# Side-chain swaps in a nanobody against an IucA/IucC-like domain

The starting design is a 122-residue nanobody that lays its three binding loops (CDRs) and some framework against an aerobactin siderophore biosynthesis IucA/IucC-like C-terminal domain-containing protein.

Target sequence: MRPEWVERELLDFGVHITNGPMTSDRTLAALFSEAAVMRLLEAEKEAMHAPNLAVAASMFSKRYAYLAVSSSLYLMTLYDGVYQFPPAACAFREDRKIEMDEAACSFVPLEGDRHEWREKVVRELFTECVTPLLDVLNRTSKLSYRILWENVAVRINSLYRSMMREAEEPAVKQRVREDYLYLKQAAGDVFGAQQNPFQHSLNLDDSLLETSNRKTCCMYYKLEKKSESLDYCLVCPLEKKKGTACS

Starting nanobody: EVQLQASGGGFVQPGGSLRLSCAASGATFSLLAAGWFRQAPGKEREFVSAISWSDGNTHYYADSVKGRFTISRDNSKNTVYLQMNSLRAEDTATYYCAWDADGNLESPVDYWGQGTQVTVSS

This is the structural model for those sequences.
């Protein structure tokens, strides 16, 4: 059984543990199929007024990385634990959150050697829950892997900078630093890839407090805006280049 | 369970100042972009200002408020602020804070605060 505080932490990320029904064509396992992803992307495209499926896929991958990657790494680094994302028992909701079946999920605290445990946690997260979805998004939307992986990297950078800024205990600061460095240096197979997709995009400095704009455009600026609103995403390289359009 | 509490509205004379604040509960709000919107009677809600996730170094302003308004955040209090100076009658509106993990400060936004009324009149 999971500690009650784990559910509260996940809820803050938009990850809900419930006994309620889930939409079967939006479970993570179902979304490994091109047909299910296409239906999701068409719905997202309509809801956000995106001009095409590549833009919708970019927005969806940014959201998914927050829900799944940021939440999992938060628990790993701050609480020395993992909350498993079983692909058949979690679903992407219409309100752009994740719902998980209570009966199928569990919190697994650190046991044994932390270095070995950490590699297992990261490998399982990416090879079971992240990389397969990015592959389907690439195939269905034509969005480049470079953009897809940087959408994930932006979430990791934001998370580790936040954790470093808020950490007060030296042991926690050290763990934040060590886990960030691990993600940047791990072998590509840990992420289900030939090369580590984060080598250059995890670009915080040694303090973990300096931020940098992403190298690729997430295409947020292509969304049709109904009123005066933010034109570019908050880390957009186009804003710093003063109107250079991304493509 | 997320609760957003906006405050700091009121009556002020043209040229005056107000400071709005919006406190959120929850440990992860430093991971969210934050912003302010406003809605005058009979008008659509419009963007006022936004500030980046945890670092607070990247911020944006609508053209109508640039140079007069300053957005900031204090992550230790999970609070975003809007310092409004040189207020004008056209700034009269209900002001809403918004928090969003994507930085998409459009609908749908992850969390909206309750509105606080700002009235600028002599």
């Amino acid at each position: 059984m999971r500690p009650e505080w784990v559910e509260r932490e996940l809820l803050d990320f938009g990850v809900h543990i419930t006994n309620g029904p889930m939409t079967s064509d939006r479970t993570l396992a179902a979304l490994f199929s091109e047909a299910a992803v296409m239906r999701l992307l068409e719905a997202e495209k309509e809801a956000m007024h995106a001009p095409n499926l590549a833009v919708a896929a970019s927005m969806f991958s940014k959201r998914y990385a927050y829900l799944a990657v940021s939440s999992s790494l938060y628990l790993m680094t701050l609480y020395d634990g993992v909350y498993q994302f079983p692909p058949a028992a979690c679903a992407f909701r219409e309100d752009r959150k994740i719902e998980m079946d209570e009966a199928a999920c569990s919190f697994v605290p650190l046991e044994g050697d932390r270095h070995e445990w950490r590699e297992k946690v990261v490998r399982e997260l990416f090879t079971e829950c992240v990389t397969p979805l990015l592959d389907v998004l690439n195939r269905t939307s034509k969005l480049s892997y470079r953009i897809l992986w940087e959408n994930v990297a932006v979430r990791i950078n934001s998370l580790y900078r936040s954790m470093m800024r808020e950490a007060e205990e030296p042991a926690v600061k050290q763990r934040v630093r060590e886990d960030y460095l691990y993600l940047k240096q791990a072998a590509g197979d840990v992420f289900g890839a030939q090369q580590n997709p984060f080598q250059h995009s995890l670009n915080l400095d040694d303090s973990l407090l300096e931020t940098s704009n992403r190298k690729t455009c997430c295409m947020y600026y292509k969304l049709e805006k109904k009123s005066e609103s933010l034109d570019y995403c908050l880390v957009c390289p186009l804003e710093k280049k003063k109107g250079t359009a991304c493509s | 369970e997320v609760q957003l509490q906006a405050s700091g509205g009121g009556f002020v004379q043209p040229g005056g100042s107000l400071r709005l604040s919006c406190a959120a509960s929850g440990a992860t709000f430093s991971l969210l972009a934050a912003g302010w919107f406003r809605q005058a009677p009979g008008k659509e809600r419009e963007f006022v200002s936004a500030i980046s996730w945890s670092d607070g170094n990247t911020h944006y302003y609508a053209d109508s408020v640039k140079g007069r308004f300053t957005i900031s955040r204090d992550n230790s209090k999970n609070t975003v602020y809007l310092q409004m100076n040189s207020l004008r009658a056209e700034d009269t509106a209900t002001y809403y804070c918004a928090w969003d993990a994507d930085g998409n400060l459009e609908s749908p936004v992850d969390y909206w605060g309750q509105g606080t009324q700002v009235t600028v009149s002599s």

Numbering is sequential along each chain. All structures and binding effects are model predictions, and experiments could show something different.

The binder's CDR1 rests against target Asp12, Phe13, Tyr66 and Leu159, while CDR2 reaches target Arg161 and Leu234. In CDR3, binder Asp102 forms salt bridges with target Arg63, Arg96 and Arg155. Each round makes swaps in the best binder so far, called the reference.

## Round 1: p.Leu31Ile and p.Ser54Glu

This pair comes out behind in the prediction. In the reference, binder Leu31 nestles against target Phe13, Tyr66 and Leu159, and binder Ser54 hydrogen-bonds to target Arg161. The variant cannot be placed reliably, so its contacts offer no explanation.

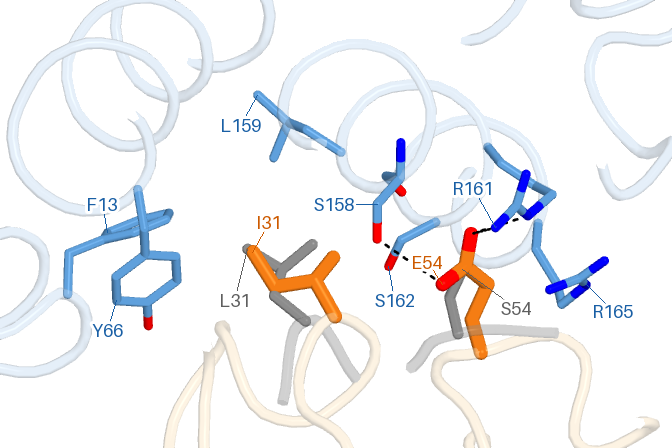
The p.Leu31Ile and p.Ser54Glu swaps near target Phe13 and Arg161, with old side chains gray, new ones orange and target residues blue. Dashes in these pictures mark polar contacts in a single prediction; the text follows the consensus of the predictions, so the two can differ.

## Round 2: p.Thr28Tyr and p.Ala101Gln

Predicted affinity falls. Binder Thr28 originally lies against target Asp12 and Phe13, and binder Ala101 against target Tyr66. Both replacements are larger and might crowd these sites, but the binding geometry is too uncertain to tell.

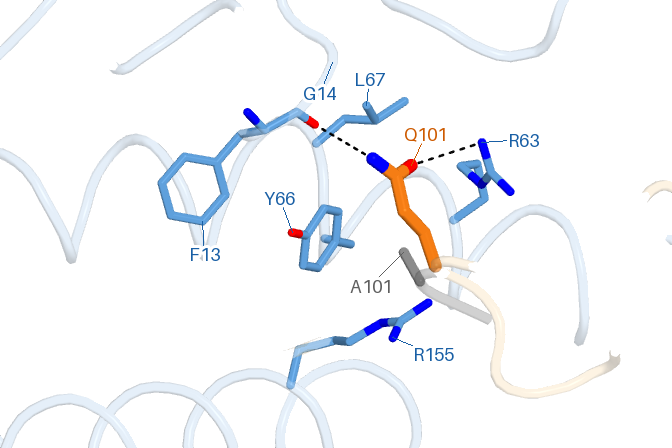
The p.Ala101Gln swap near target Arg63, Tyr66 and Arg155.

## Round 3: p.Leu105Phe and p.Glu106Arg

The modelled interface improves, and both swaps enter the reference. Binder Glu106 contacts target Lys225 and Ser229, whereas Arg106 hydrogen-bonds to the backbone of target Met48 and Glu224 and leans on Tyr220 and Leu223. Binder Phe105 finds no lasting partner, so arginine is the likelier contributor, though it is not tested alone.

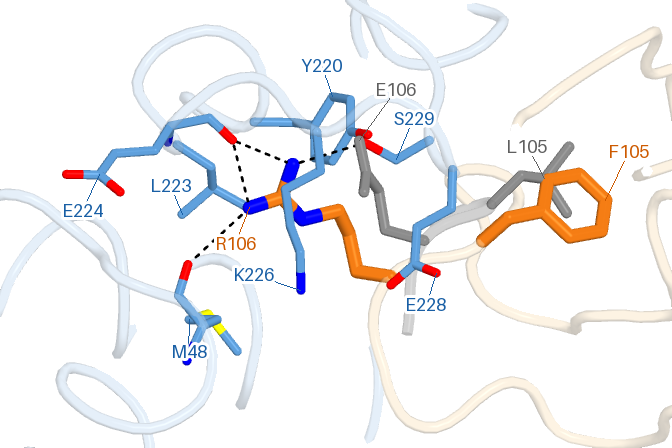
The p.Leu105Phe and p.Glu106Arg swaps near target Met48, Tyr220 and Glu224.

## Round 4: p.Thr28Val, p.Leu32Met, p.Ser54Glu and p.Asp102Trp

This set is expected to hurt badly, and it yields no dependable placement. Tryptophan cannot replace the salt bridges from binder Asp102 to the target's arginines. That is a plausible cause, but the other swaps may contribute.

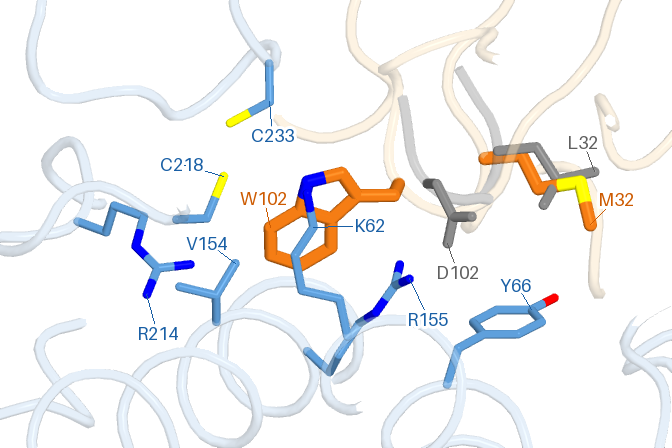
The p.Leu32Met and p.Asp102Trp swaps near target Tyr66 and Arg155.

## Round 5: p.Ala101Gly and p.Asn104Phe

Predicted affinity falls sharply. Glycine removes the methyl group touching target Tyr66 and can loosen a loop, while phenylalanine adds bulk where binder Asn104 meets target Tyr220. With the complex unresolved, either could be responsible.

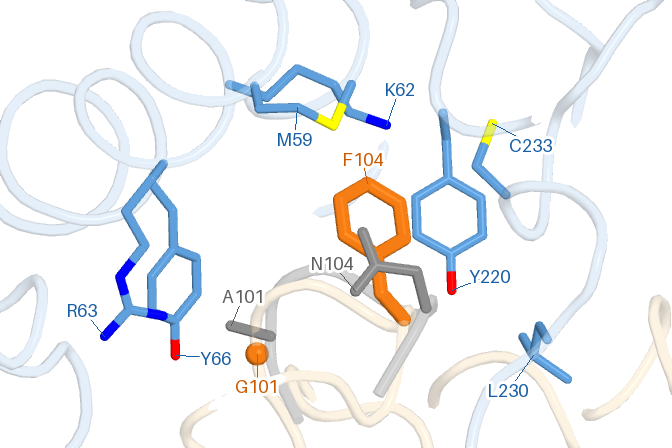
The p.Ala101Gly and p.Asn104Phe swaps near target Tyr66 and Tyr220.

## Round 6: p.Leu31Phe and p.Arg106His

The modelled interface deteriorates. The binder shifts, and its Phe31 trades target Tyr66 for Tyr74. Binder His106 keeps the hydrogen bond to the backbone of target Glu224 but loses the one to Met48, perhaps because it is shorter than arginine.

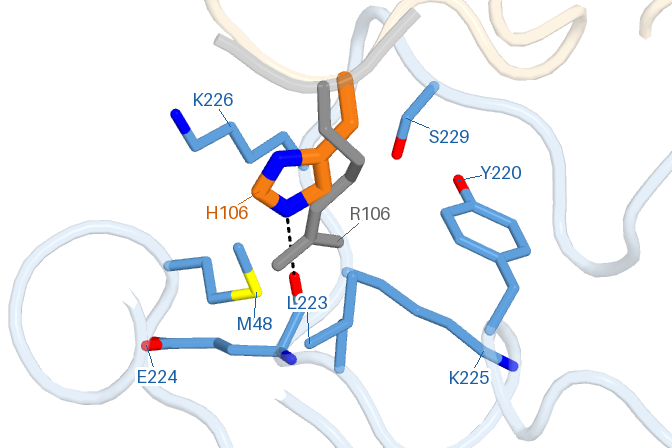
The p.Arg106His swap near target Met48, Leu223 and Glu224.

## Round 7: p.Thr28Ile

This swap comes out ahead in the prediction and is carried forward. Binder Ile28 gives up threonine's hydrogen bond to the backbone of target Asp12, yet stays against Asp12 and Phe13. A larger nonpolar surface beside the aromatic ring apparently outweighs that bond.

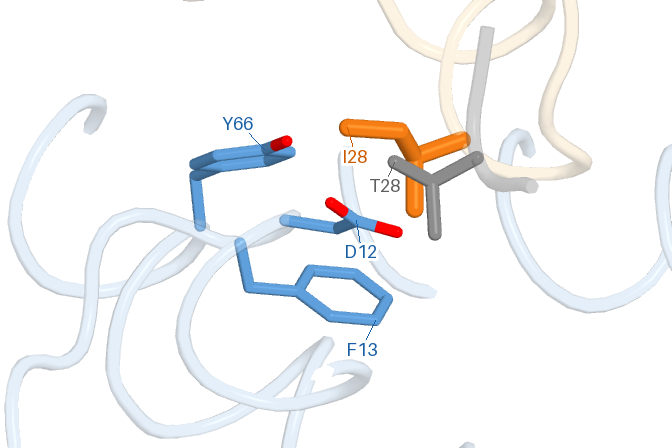
The p.Thr28Ile swap beside target Asp12 and Phe13.

## Round 8: p.Ile28Trp, p.Trp53Asn, p.Asp100Glu and p.Pro108Asn

Together these are expected to hurt. As the binder moves, its Trp28 hydrogen-bonds to target Asp12 but leaves Phe13. Binder Asn53 loses target Val154, and binder Asn108 loses target Asp95. A salt bridge from binder Glu100 to target Arg63 does not appear to compensate.

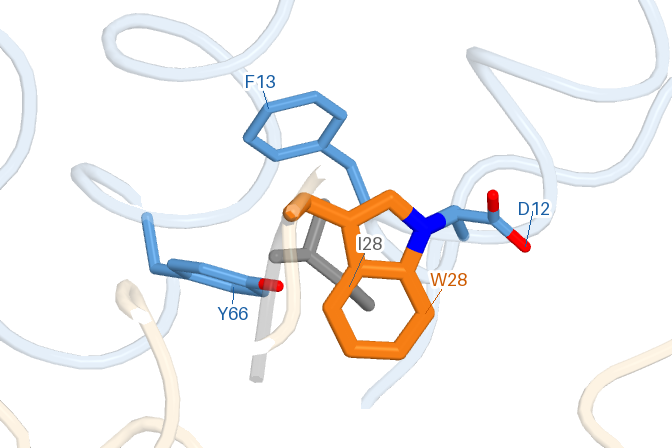
The p.Ile28Trp swap near target Asp12, Phe13 and Tyr66.

## Round 9: p.Leu31Gln

Predicted affinity falls steeply. Like leucine, binder Gln31 touches target Phe13 and Leu159, and it also reaches Ser162. The likely problem is a polar amide in greasy surroundings, giving up water without gaining a hydrogen bond.

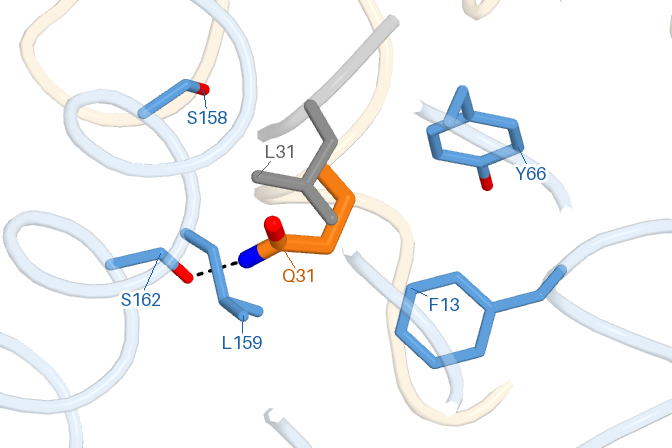
The p.Leu31Gln swap near target Phe13, Leu159 and Ser162.

## Round 10: p.Ala27Thr and p.Asp102Tyr

The pair comes out far behind in the prediction, with no trustworthy bound arrangement. In the reference, binder Ala27 has no stable contact, while Asp102 pairs with target Arg63 and Arg96. Losing that charge is the stronger suspect.

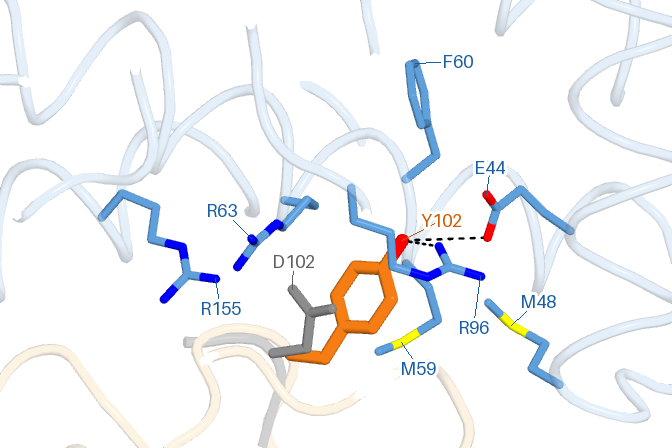
The p.Asp102Tyr swap near target Arg63, Arg96 and Arg155.

## Round 11: p.Ile28Thr, p.Thr58Lys, p.Asn104Gly and p.Arg106Leu

The modelled interface deteriorates. Binder Lys58 gains hydrogen bonds to target Asn213 and Leu234, binder Gly104 to target Tyr220 and Leu230, and binder Leu106 settles against target Tyr220 and Leu223. These gains do not explain the result, though undoing round 7 may contribute.

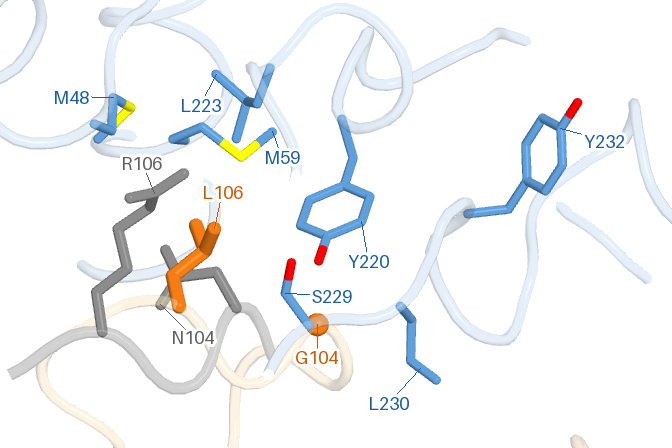
The p.Asn104Gly and p.Arg106Leu swaps near target Tyr220, Leu223 and Leu230.

## Round 12: p.Asn104Ile

Predicted affinity is essentially unchanged, and the reference stays. Binder Asn104 only grazes target Met59, whereas Ile104 rests on target Tyr220 and bonds to it through its own backbone. New contacts need not bring a net gain.

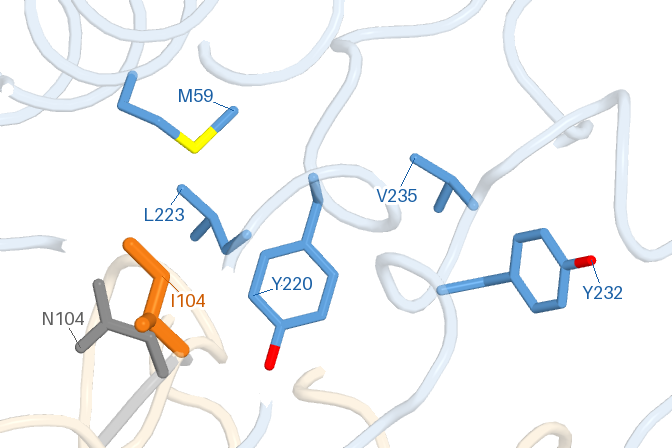
The p.Asn104Ile swap near target Met59 and Tyr220.

## Round 13: p.Ile28Val, p.Ser54Met, p.Asp102Gly and p.Arg106Phe

The modelled interface deteriorates severely. The binder repositions, with Val28 keeping its partners, Met54 against target Arg161 and Arg165, and Phe106 among target Met48, Met59, Tyr220 and Leu223. Binder Gly102 replaces the salt bridges with a backbone hydrogen bond to target Lys62. Small and large replacements here have now accompanied heavy losses, which points to charge rather than size.

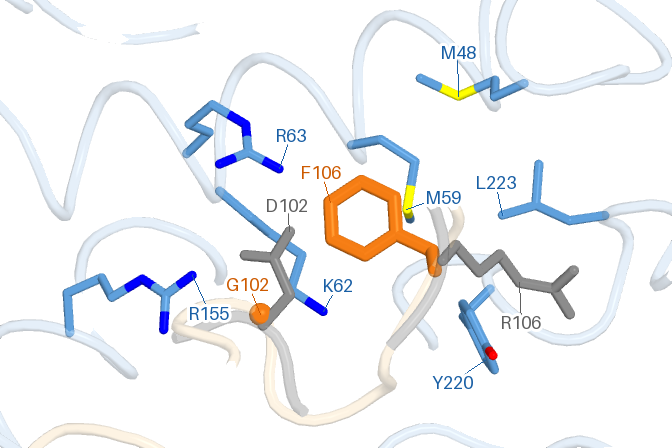
The p.Asp102Gly and p.Arg106Phe swaps near target Arg63 and Tyr220, with the old binder overlaid on the new pose.

## Round 14: p.Ser30Asn and p.Leu31Met

These swaps come out behind in the prediction. Binder Asn30 exchanges a hydrogen bond to target Ser162 for bonds to Arg165 and Glu166. Binder Met31 retains target Phe13 and Leu159 and adds Tyr66 and Ser158. The contacts leave the decline unexplained.

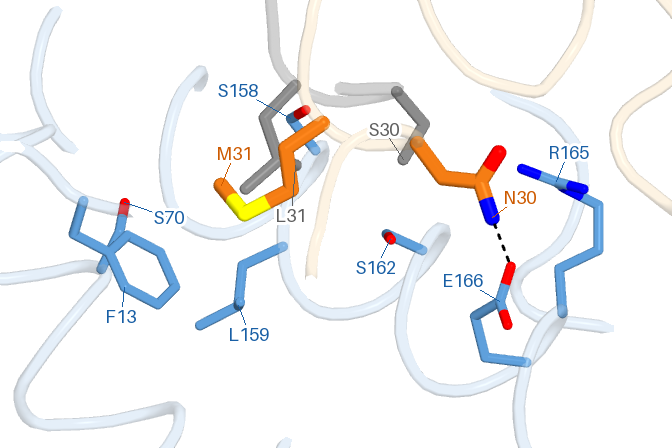
The p.Ser30Asn and p.Leu31Met swaps near target Phe13, Ser162 and Arg165.

## Round 15: p.Ala101Ile and p.Asn104Ile

Predicted affinity rises, making this the reference. In a shifted pose, binder Ile101 extends alanine's contact with target Tyr66 to Arg63 and Leu67, keeping its backbone bond to Arg155. Binder Ile104 lies among target Met48, Met59, Tyr220 and Leu223. Since p.Asn104Ile alone was neutral, the gain probably needs Ile101, alone or in cooperation.

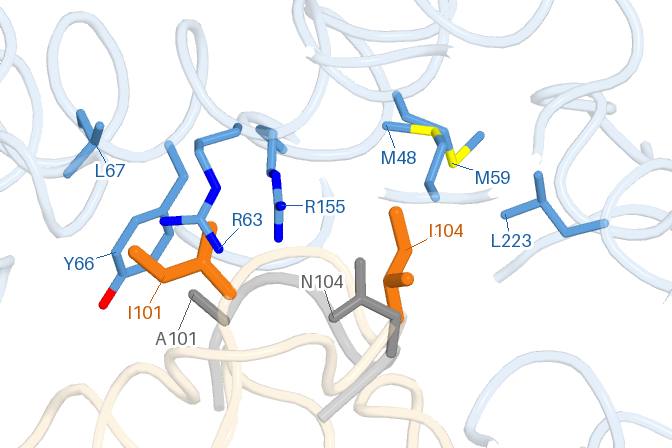
The p.Ala101Ile and p.Asn104Ile swaps near target Met59, Tyr66 and Leu67.

## Round 16: p.Ser107Ala

The prediction comes out about level, so the swap is not kept. Binder Ala107 touches target Met48, where serine had no steady partner. Losses elsewhere, including the salt bridge from binder Asp100 to target Arg63, may offset this.

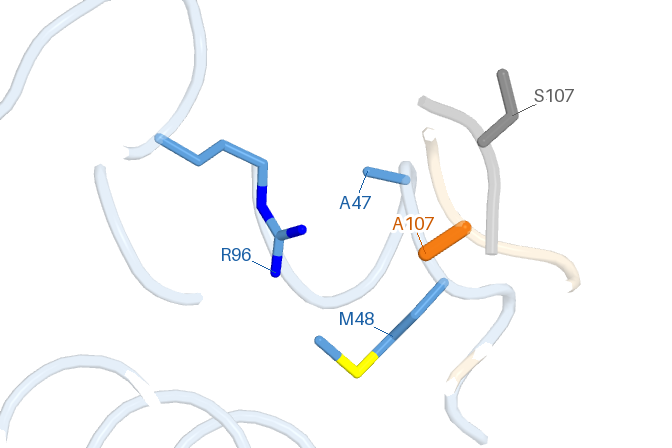
The p.Ser107Ala swap near target Ala47 and Met48, with the old binder overlaid on the new pose.

## Round 17: p.Ala34Gly, p.Trp53Ala, p.Ser54Gly and p.Ser107Ala

This combination is expected to help and becomes the reference. Removing binder Trp53 sacrifices contacts with target Lys62, Arg155 and Ser158, and neither new glycine engages the target. The binder resettles, with its Asp55 forming a salt bridge to target Arg165 and its Ala107 touching target Met48. A trimmer CDR2 may permit this fit, although no single swap can be credited.

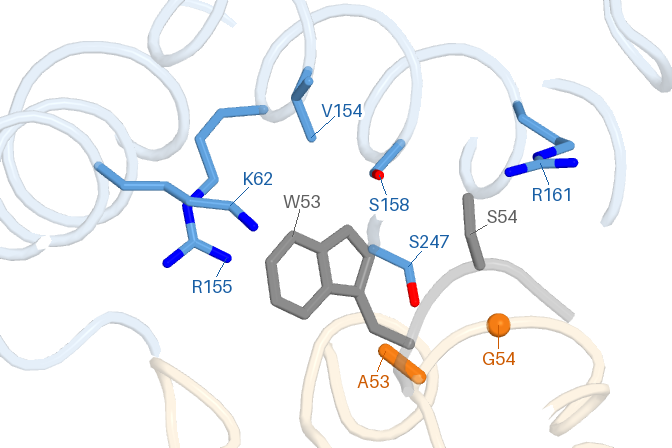
The p.Trp53Ala and p.Ser54Gly swaps near target Arg155, Ser158 and Arg161.

## The resulting design

The best design comes out far ahead of the start in the prediction, with a confidently modelled interface. It carries p.Thr28Ile, p.Ala34Gly, p.Trp53Ala, p.Ser54Gly, p.Ala101Ile, p.Asn104Ile, p.Leu105Phe, p.Glu106Arg and p.Ser107Ala.

Final nanobody: EVQLQASGGGFVQPGGSLRLSCAASGAIFSLLAGGWFRQAPGKEREFVSAISAGDGNTHYYADSVKGRFTISRDNSKNTVYLQMNSLRAEDTATYYCAWDIDGIFRAPVDYWGQGTQVTVSS

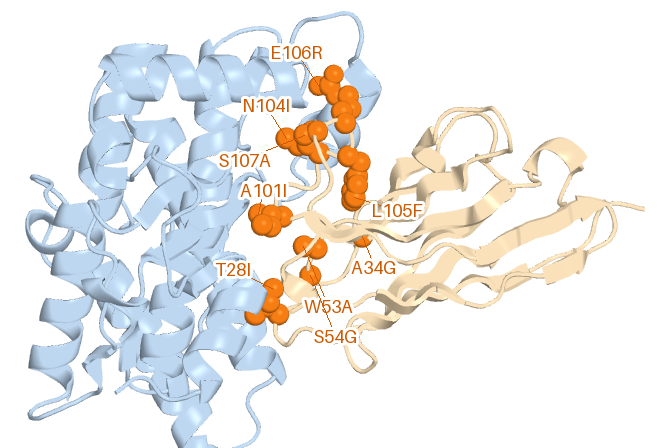
The final complex, with the target pale blue, the binder pale orange and the changed side chains as orange spheres.

## What this target wants

The predictions favor aliphatic side chains against the target's Phe13, Tyr66 and Leu159 patch: isoleucine at binder positions 28 and 101, and leucine at 31. They also favor aspartate at binder position 102, facing target Arg63, Arg96 and Arg155, although its role is inferred only from combined swaps.

With less certainty, they favor binder Ile104 against target Met48 and Met59, binder Arg106 bonding to the Met48 backbone, and small residues at binder positions 53 and 54, with Asp55 reaching target Arg165.

They argue against a polar amide at binder position 31 and, more tentatively, against bulky aromatics at 28 or an uncharged residue at 102. Extra contacts alone do not reliably raise predicted affinity.